The target is phosphomannose isomerase from Raoultella terrigena: MPKAKAGGRSARACTSASFIETRRHWFSAPVTHHTHGGVNVLNLVEGAEAVVDSPSGAFAPFNVRYAETFIIPAAVGEYRISPSGQGIGQQLATIKAWVRG

The starting nanobody, numbered sequentially along its chain, is: QVQLVESGGGLVQAGGSLRLSCAASGRDFSDYTMAWFRQAPGKEREFVAAVTYNGIAAYADSVKGRFTISRDNAKNTVFLQMNSLKPEDTAVYYCAARDPRRVYKLSDNSAYWGQGTQVTVSS

Modelled complex:
Amino acid sequence: MPKAKAGGRSARACTSASFIETRRHWFSAPVTHHTHGGVNVLNLVEGAEAVVDSPSGAFAPFNVRYAETFIIPAAVGEYRISPSGQGIGQQLATIKAWVRG
Amino acid sequence: QVQLVESGGGLVQAGGSLRLSCAASGRDFSDYTMAWFRQAPGKEREFVAAVTYNGIAAYADSVKGRFTISRDNAKNTVFLQMNSLKPEDTAVYYCAARDPRRVYKLSDNSAYWGQGTQVTVSS
Repeated sequence: MPKAKAGGRSARACTSASFIETRRHWFSAPVTHHTHGGVNVLNLVEGAEAVVDSPSGAFAPFNVRYAETFIIPAAVGEYRISPSGQGIGQQLATIKAWVRG
Repeated sequence: QVQLVESGGGLVQAGGSLRLSCAASGRDFSDYTMAWFRQAPGKEREFVAAVTYNGIAAYADSVKGRFTISRDNAKNTVFLQMNSLKPEDTAVYYCAARDPRRVYKLSDNSAYWGQGTQVTVSS
């Protein structure tokens, strides 16, 4: 996931700019994520396939395949990513990007 | 009524640069993810770049390092700075807007599309 910087081009104006954070998560069983009030952008970077679902029913489950990027809106809150299809039995990984602050 | 209007396309020599603009109107796009797609003759439309309302950008592998997406929410405008252009970048480029309430893959169809602007890169 590429990082981006919000705010102005001024060096002084950027001292309070929002930070793009990224994190790699490895998993081989269902894992719970949370948006924490901000949009989450995720890329499946290891493993063949996963399913993304919403315990609260905020969206219909959908599959993601290797190299695909997907977006989870801020209002979703809790969501789950699980190995599926050809991904079952593999160790998978996502890279998640979000804005802190 | 919603409109996305692209501009800035044209003919450029390989190695050159172009800056595309997309003016959006007809609704509040401040929380939308905005994107660029392109379609070369005889090929499927493909994802190029996207930027979330709060600045998270994502790029197709073929353009990483050469293209930069940005937005100016106050003017409801999205930009694509295209550097180090290659003949394979030749395509019609489309601005797109994606519903902020939906979960989607970047390659998925968008809610709104512009009419497109032609970019031609000659060797």

Every structure and outcome here comes from a computed prediction, and none from a measurement.

Problem: The binder's L106, in CDR3, lies against target T69 and I71 and makes a backbone hydrogen bond with T69. What does L106→S do?

Solution: It is predicted to destabilize the complex greatly, so the starting design remains the current lead. The variant has no reliable placement on the target. Serine could still make the backbone bond, which suggests that leucine's nonpolar side chain is what is missed.

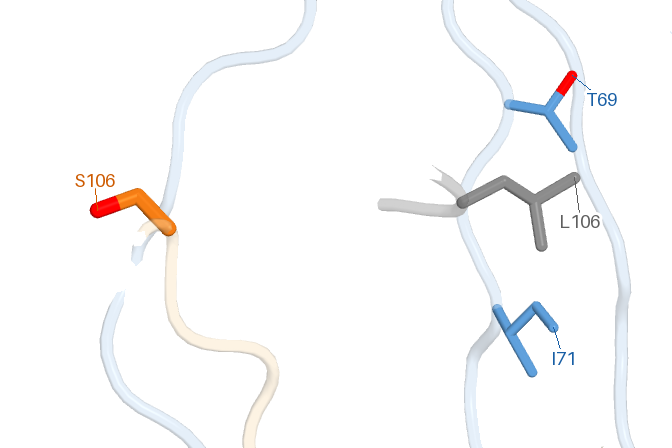
L106→S is overlaid on the earlier pose beside target T69 and I71, with the old side chain gray, the new one orange and target residues blue. Here and below, any dashes link polar atoms that lie close in one sampled model; a bond that most other predictions lack is treated as absent in the text.

Problem: In CDR2, the binder's T52 rests on target V39. How does T52→N fare?

Solution: The mutation is predicted to impair binding severely and is dropped. No dependable pose emerges. Threonine offers a methyl group to the target's valine, and asparagine's longer, more polar side chain probably suits that spot poorly.

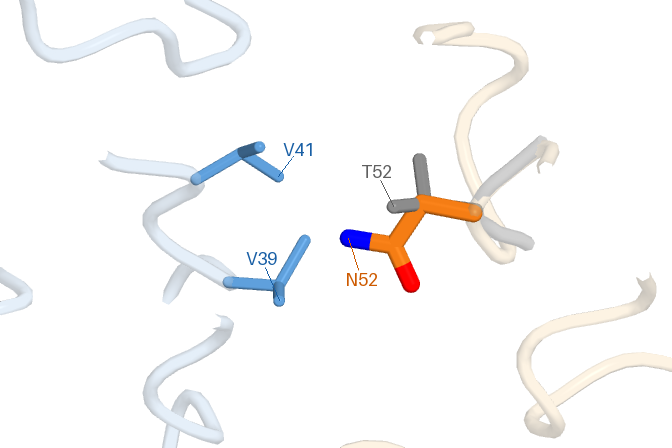
T52→N is superimposed on the earlier pose, with target V39 and V41.

Problem: The binder's A57, P100 and S107 only graze target P2, P73 and E68, respectively, while its N109 has no lasting contact. What follows from A57→T, P100→A, S107→H and N109→G together?

Solution: This step is predicted to destabilize the complex markedly, and the current lead stands. The binder can no longer be placed with confidence. Peripheral positions can evidently matter, but this combination cannot tell us which mutation is responsible.

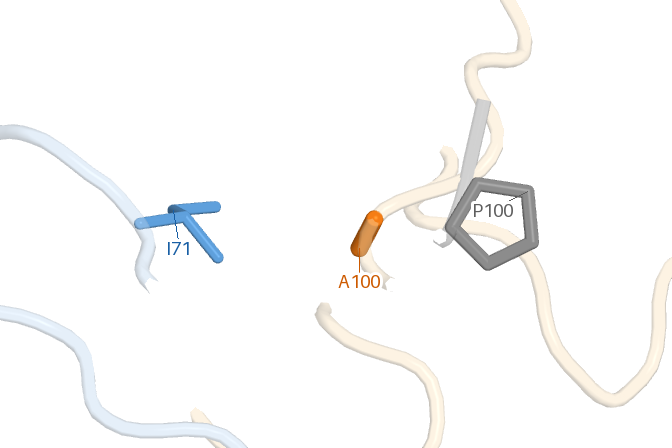
P100→A is laid onto the earlier pose near target I71.

Problem: S110, in the binder's CDR3, makes no consistent contact with the target. What happens when S110→A removes its hydroxyl?

Solution: The mutation is predicted to improve binding and joins the current lead. Alanine has no regular partner on the target either, so the contacts do not explain the gain. An effect on the loop's own conformation is one possibility.

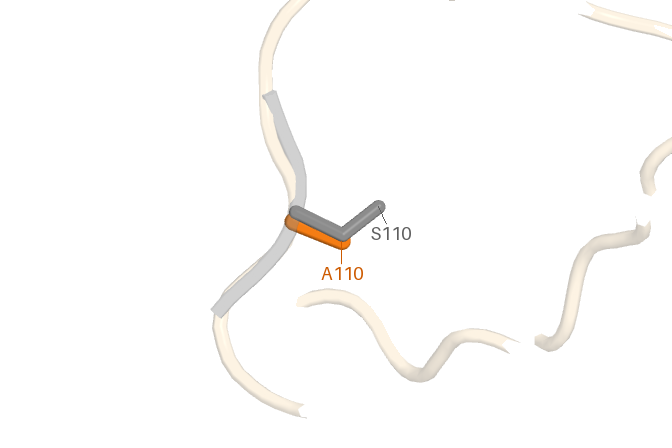
S110→A is shown, with no target residue near enough to draw.

Problem: The binder's R102 brushes target I71 and P73. R102→K keeps the positive charge but replaces the guanidinium group with an amine. What is the effect?

Solution: Predicted binding is essentially unchanged, and the current lead keeps arginine. Lysine brushes the same residues, so this marginal contact seems to have no particular need for arginine's shape.

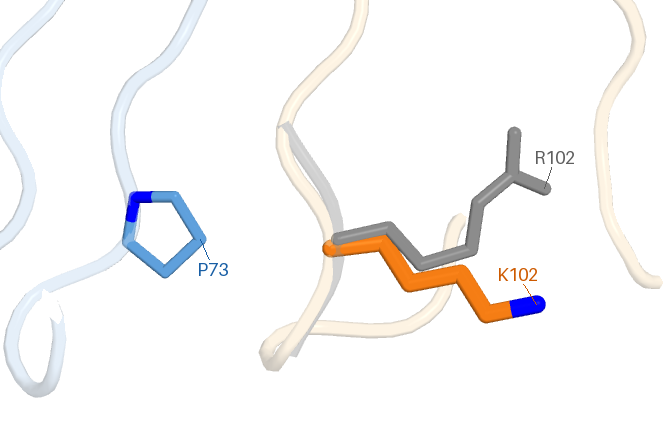
R102→K appears beside target P73.

Problem: P100, in the binder's CDR3, makes only glancing contact with target P73. How does the complex respond to P100→V?

Solution: Valine is predicted to destabilize it strongly and is not kept. The faint contact with target P73 persists, leaving the loss unexplained at the interface. Perhaps a side chain that branches close to the backbone fits this part of the loop badly.

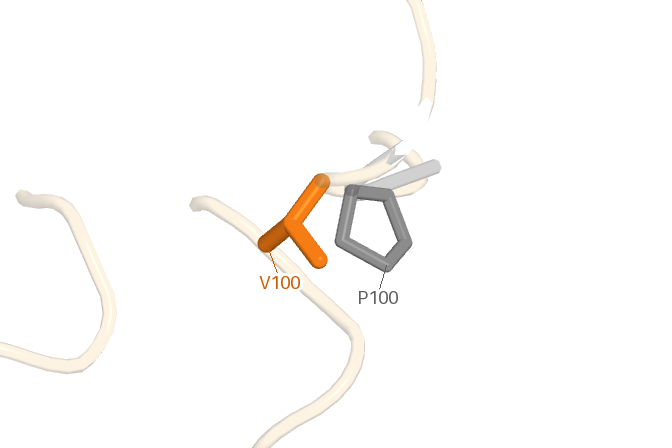
P100→V is shown, with no target residue within drawing range.

Problem: The binder's Y104 leans on target I71, and their backbones share a hydrogen bond. What comes of the larger ring system in Y104→W?

Solution: It is predicted to impair binding, so tyrosine stays. Tryptophan retains both the bond and the packing against target I71, and the contacts therefore offer no clear cause. Its extra bulk finds no new partner and may be harder to accommodate.

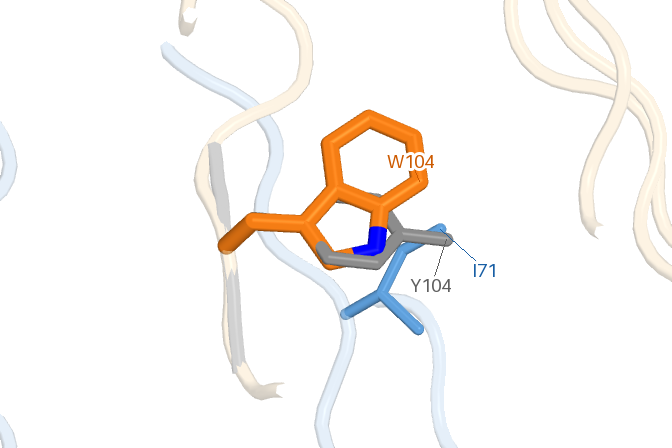
Y104→W is drawn with target I71.

Problem: The binder's Y53 and N54 sit against target V39 and V99, respectively; its P100 skims target P73, and its R102 skims target I71 and P73. What do Y53→W, N54→D, P100→V and R102→K do together?

Solution: They are predicted to impair binding greatly and are discarded. W53 loses steady contact, while D54 and K102 keep their predecessors' partners. V100 now meets target V39, and the binder's T33 gains contact with target I71, suggesting a shifted fit. P100→V was very costly alone and could account for the result, though a charge beside target V99 may add to it.

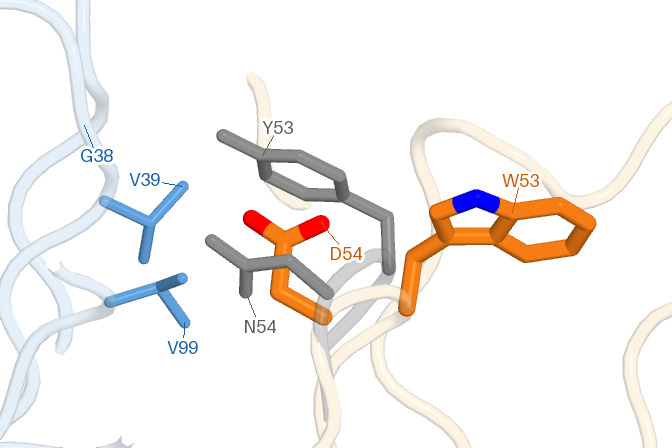
N54→D and Y53→W are shown with target G38, V39 and V99.

Problem: The binder's I56 nestles among target I20, V41, A97, W98 and V99. Its N54 touches target V99, its G55 grazes target I20, and its L106 lies on target T69 and I71. Where do N54→F, G55→W, I56→F and L106→S take the design?

Solution: The set is predicted to destabilize the complex severely and is left behind. There is no trustworthy pose to inspect. Since L106→S did similar damage alone, we cannot judge the aromatic residues separately, although they might crowd CDR2.

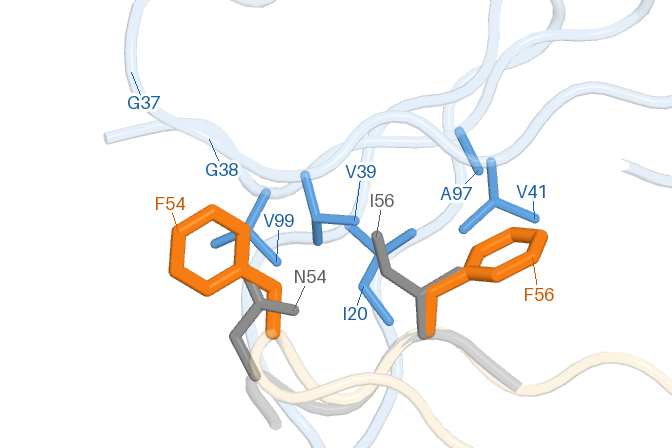
I56→F and N54→F are overlaid on the earlier pose among target I20, G37, G38, V39, V41, A97 and V99.

Problem: Consider the binder's N54 by itself, resting against target V99. What does N54→H bring?

Solution: Histidine is predicted to impair binding, and asparagine is retained. H54 still touches target V99, but the binder's neighboring Y53 loses its packing on target V39. The ring may be too bulky here, nudging CDR2 out of its preferred arrangement.

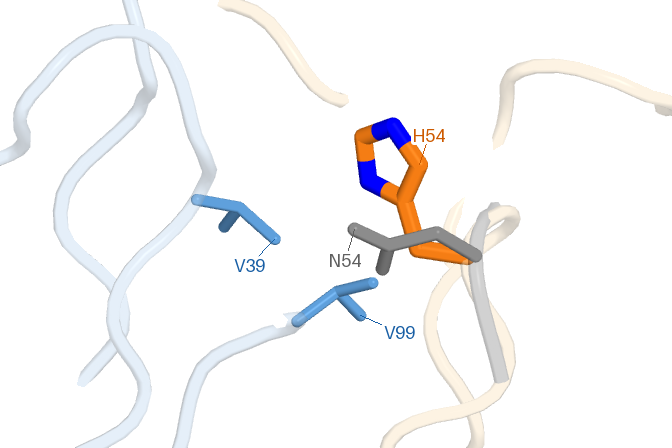
N54→H appears with target V39 and V99.

Problem: The binder's I56 reaches target I20, V41, A97, W98 and V99. What happens when I56→V shortens it by one carbon?

Solution: This step is predicted to destabilize the complex, so isoleucine remains. Valine loses target V99 while keeping the other partners. The likely lesson is that this hydrophobic patch needs enough reach as well as nonpolar chemistry.

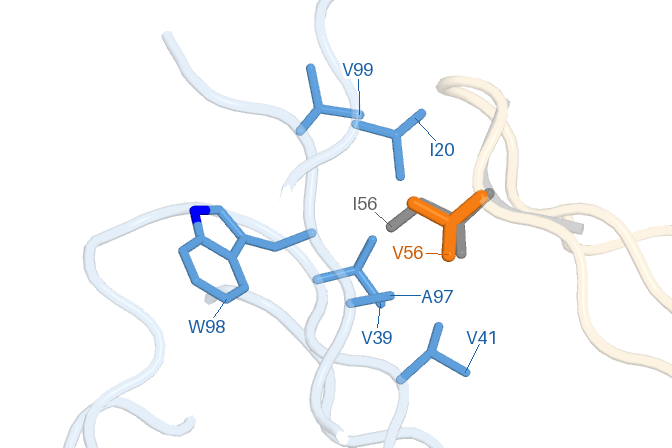
I56→V is shown among target I20, V39, V41, A97, W98 and V99.

Problem: The binder's N54 contacts target V99, while its P100 and R101 lightly touch target P73. How do N54→Y, P100→W and R101→W fare?

Solution: Together they are predicted to impair binding sharply, and none is adopted. The binder's position becomes uncertain. Large rings may crowd the interface or reshape the loops, but their individual effects cannot be separated.

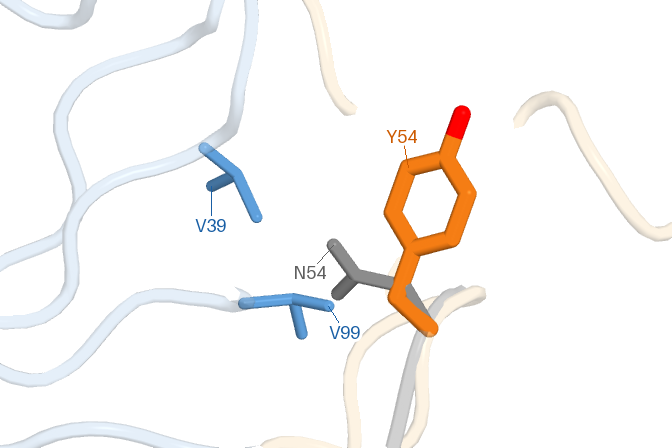
N54→Y is superimposed on the earlier pose beside target V39 and V99.

Problem: The binder's V103 sits among target F59, F62, I72 and P73, and its T52 meets target V39. Its R102 grazes target I71 and P73, and its S107 grazes target E68. What results from T52→P, R102→W, V103→L and S107→L?

Solution: The combination is predicted to destabilize the complex greatly, leaving the current lead in place. No convincing pose is found. Proline might distort CDR2, or leucine might overfill the space that V103 occupies; neither idea is tested alone.

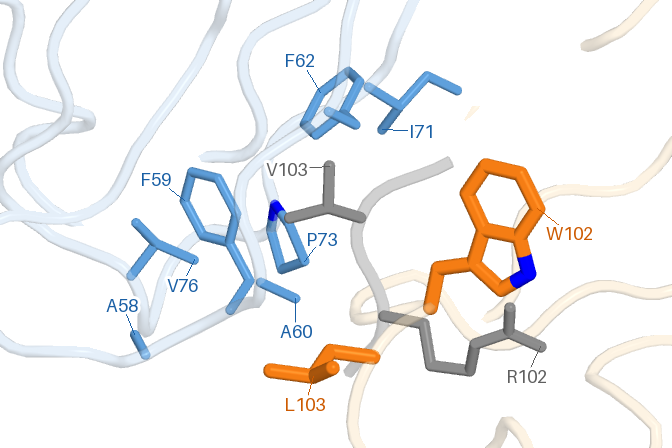
V103→L and R102→W are laid onto the earlier pose with target A58, F59, A60, F62, I71, P73 and V76.

Problem: The binder's K105 forms a salt bridge with target E68, hydrogen-bonds to the backbone of target N63 and lies along target F62, V64 and E68. Its T52 touches target V39, and its V103 target F59, F62, I72 and P73. What about T52→V, V103→E and K105→D?

Solution: These mutations are predicted to impair binding severely and are rejected. Without a reliable pose, we can only reason from the earlier one. Aspartate would face the like charge of target E68, and glutamate would bring a charge into a hydrophobic cluster. Either could be costly, and T52→V may contribute too.

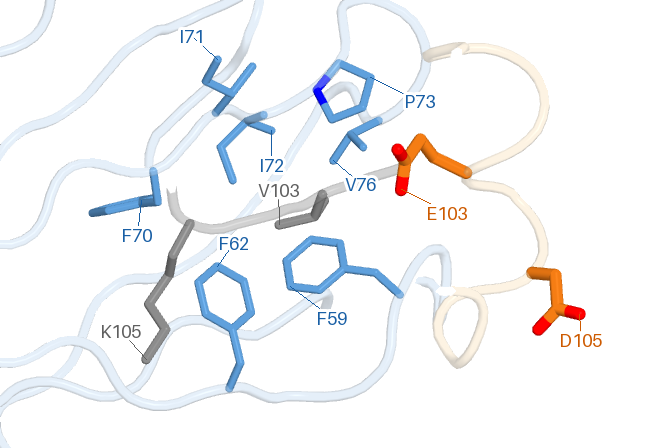
V103→E and K105→D are overlaid on the earlier pose with target F59, F62, F70, I71, I72, P73 and V76.

Problem: The binder's Y53 lies against target V39. What happens when Y53→A removes the ring?

Solution: The predicted stability of the complex stays about the same, and the current lead keeps tyrosine. Alanine makes no sustained target contact, so the ring's packing apparently contributes little. A visible contact need not be an important one.

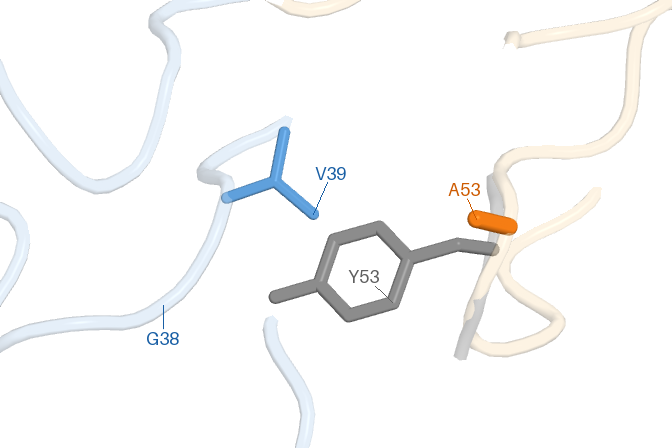
Y53→A is drawn beside target G38 and V39.

Problem: The binder's A57, R98 and A111 have no steady target partners in the current lead, and its R102 skims target I71 and P73. What do A57→T, R98→L, R102→K and A111→D do?

Solution: They are predicted to stabilize the complex, and all four enter the current lead. L98 now brushes target I71, K102 keeps the same light contacts, and T57 and D111 have no regular partners. The binder's Y104 stops packing against target I71 but keeps its backbone bond. These contacts hardly explain the gain, which might reflect altered charge and packing at the base of CDR3. R102→K was neutral alone, and no single mutation can take the credit.

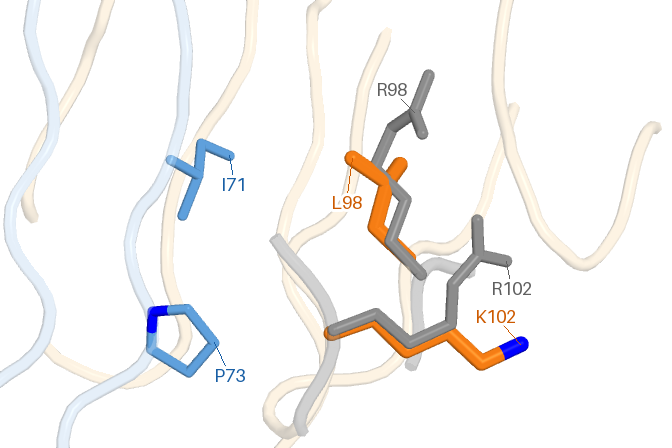
R102→K and R98→L appear with target I71 and P73.

Problem: The binder's I56 covers target I20, V41, A97, W98 and V99, and its R101 grazes target P73. Its L106 rests on target T69 and I71, with a backbone bond to T69. What follows from I56→D, R101→S and L106→Q?

Solution: This step is predicted to destabilize the complex heavily and is not carried forward. The variant has no well-defined placement. Both loops exchange a hydrophobic contact residue for a polar one, probably making burial unfavorable, which agrees with the sensitivity already seen at binder positions 56 and 106.

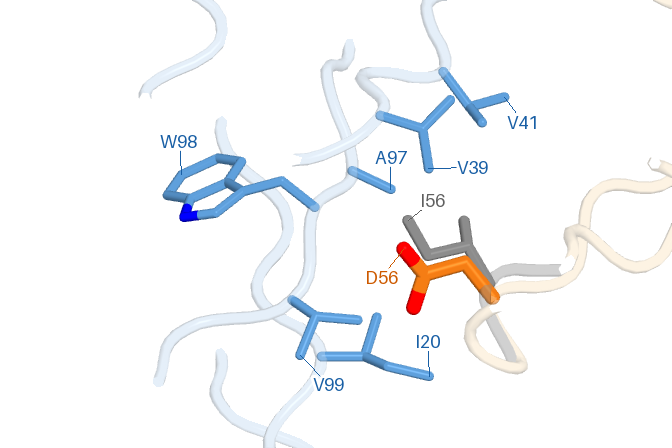
I56→D is superimposed on the earlier pose among target I20, V39, V41, A97, W98 and V99.

Problem: The binder's D28, in CDR1, and N109, in CDR3, lack lasting target contacts, while its P100 just reaches target P73. How do D28→T, P100→A and N109→G fare?

Solution: The trio is predicted to improve binding and becomes part of the current lead. A100 still grazes target P73, T28 and G109 gain no steady partners, and the binder's Y53 loses its packing on target V39. The contacts do not account for the gain, so an indirect effect on the loops is plausible. A57→T, P100→A and N109→G have now all appeared in favorable combinations. That makes S107→H the main suspect in the third step, although the surrounding sequence differs.

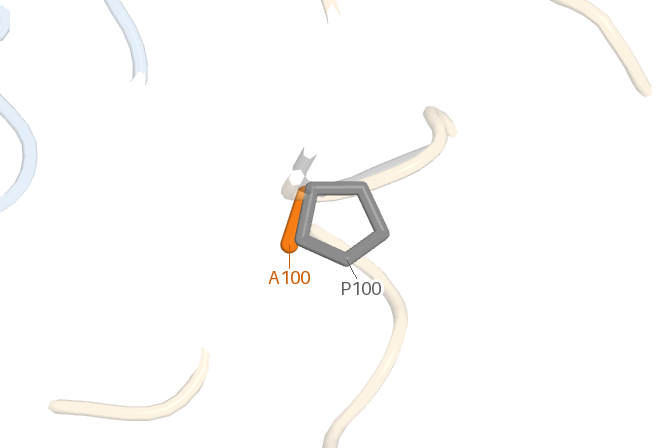
P100→A is shown, with no target residue close enough to include.

The best design overall is: QVQLVESGGGLVQAGGSLRLSCAASGRTFSDYTMAWFRQAPGKEREFVAAVTYNGITAYADSVKGRFTISRDNAKNTVFLQMNSLKPEDTAVYYCAALDARKVYKLSDGADYWGQGTQVTVSS

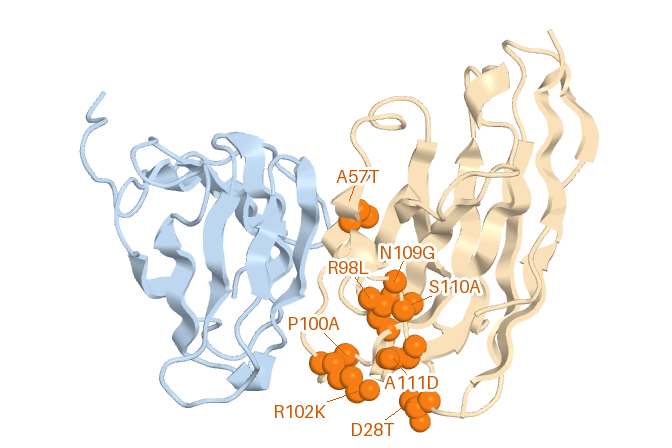
The whole final complex shows the target in pale blue and the binder in pale orange, with side chains that differ from the start as orange spheres.

This design carries D28→T, A57→T, R98→L, P100→A, R102→K, N109→G, S110→A and A111→D. Together they are predicted to improve binding greatly over the start, and the interface is modelled with confidence. All lie outside the main contacts.

For this target, the predictions favor hydrophobic anchors on CDR2 and CDR3. In the binder's CDR2, position 56 does best with isoleucine, which spans target I20, V41, A97, W98 and V99. The compact T52 and N54 flank it against target V39 and V99, whereas the ring of Y53 appears dispensable.

In CDR3, the favored binder keeps the nonpolar V103 among target F59, F62, I72 and P73, and L106 against target T69 and I71. Its Y104 and L106 pair their backbones with target I71 and T69, respectively. Its positive K105 and the hydroxyl-bearing S107 both engage target E68, through a salt bridge and a hydrogen bond. The preferences at binder positions 103, 105 and 107 are less certain, since they rest on modelled contacts and combined mutations.

The predictions argue against shrinking the binder's anchors or making them polar, placing negative charge opposite target E68, and using asparagine at binder position 52, rings at 54, valine at 100 or tryptophan at 104. They favor preserving the central contacts and seeking gains in the loop residues around them.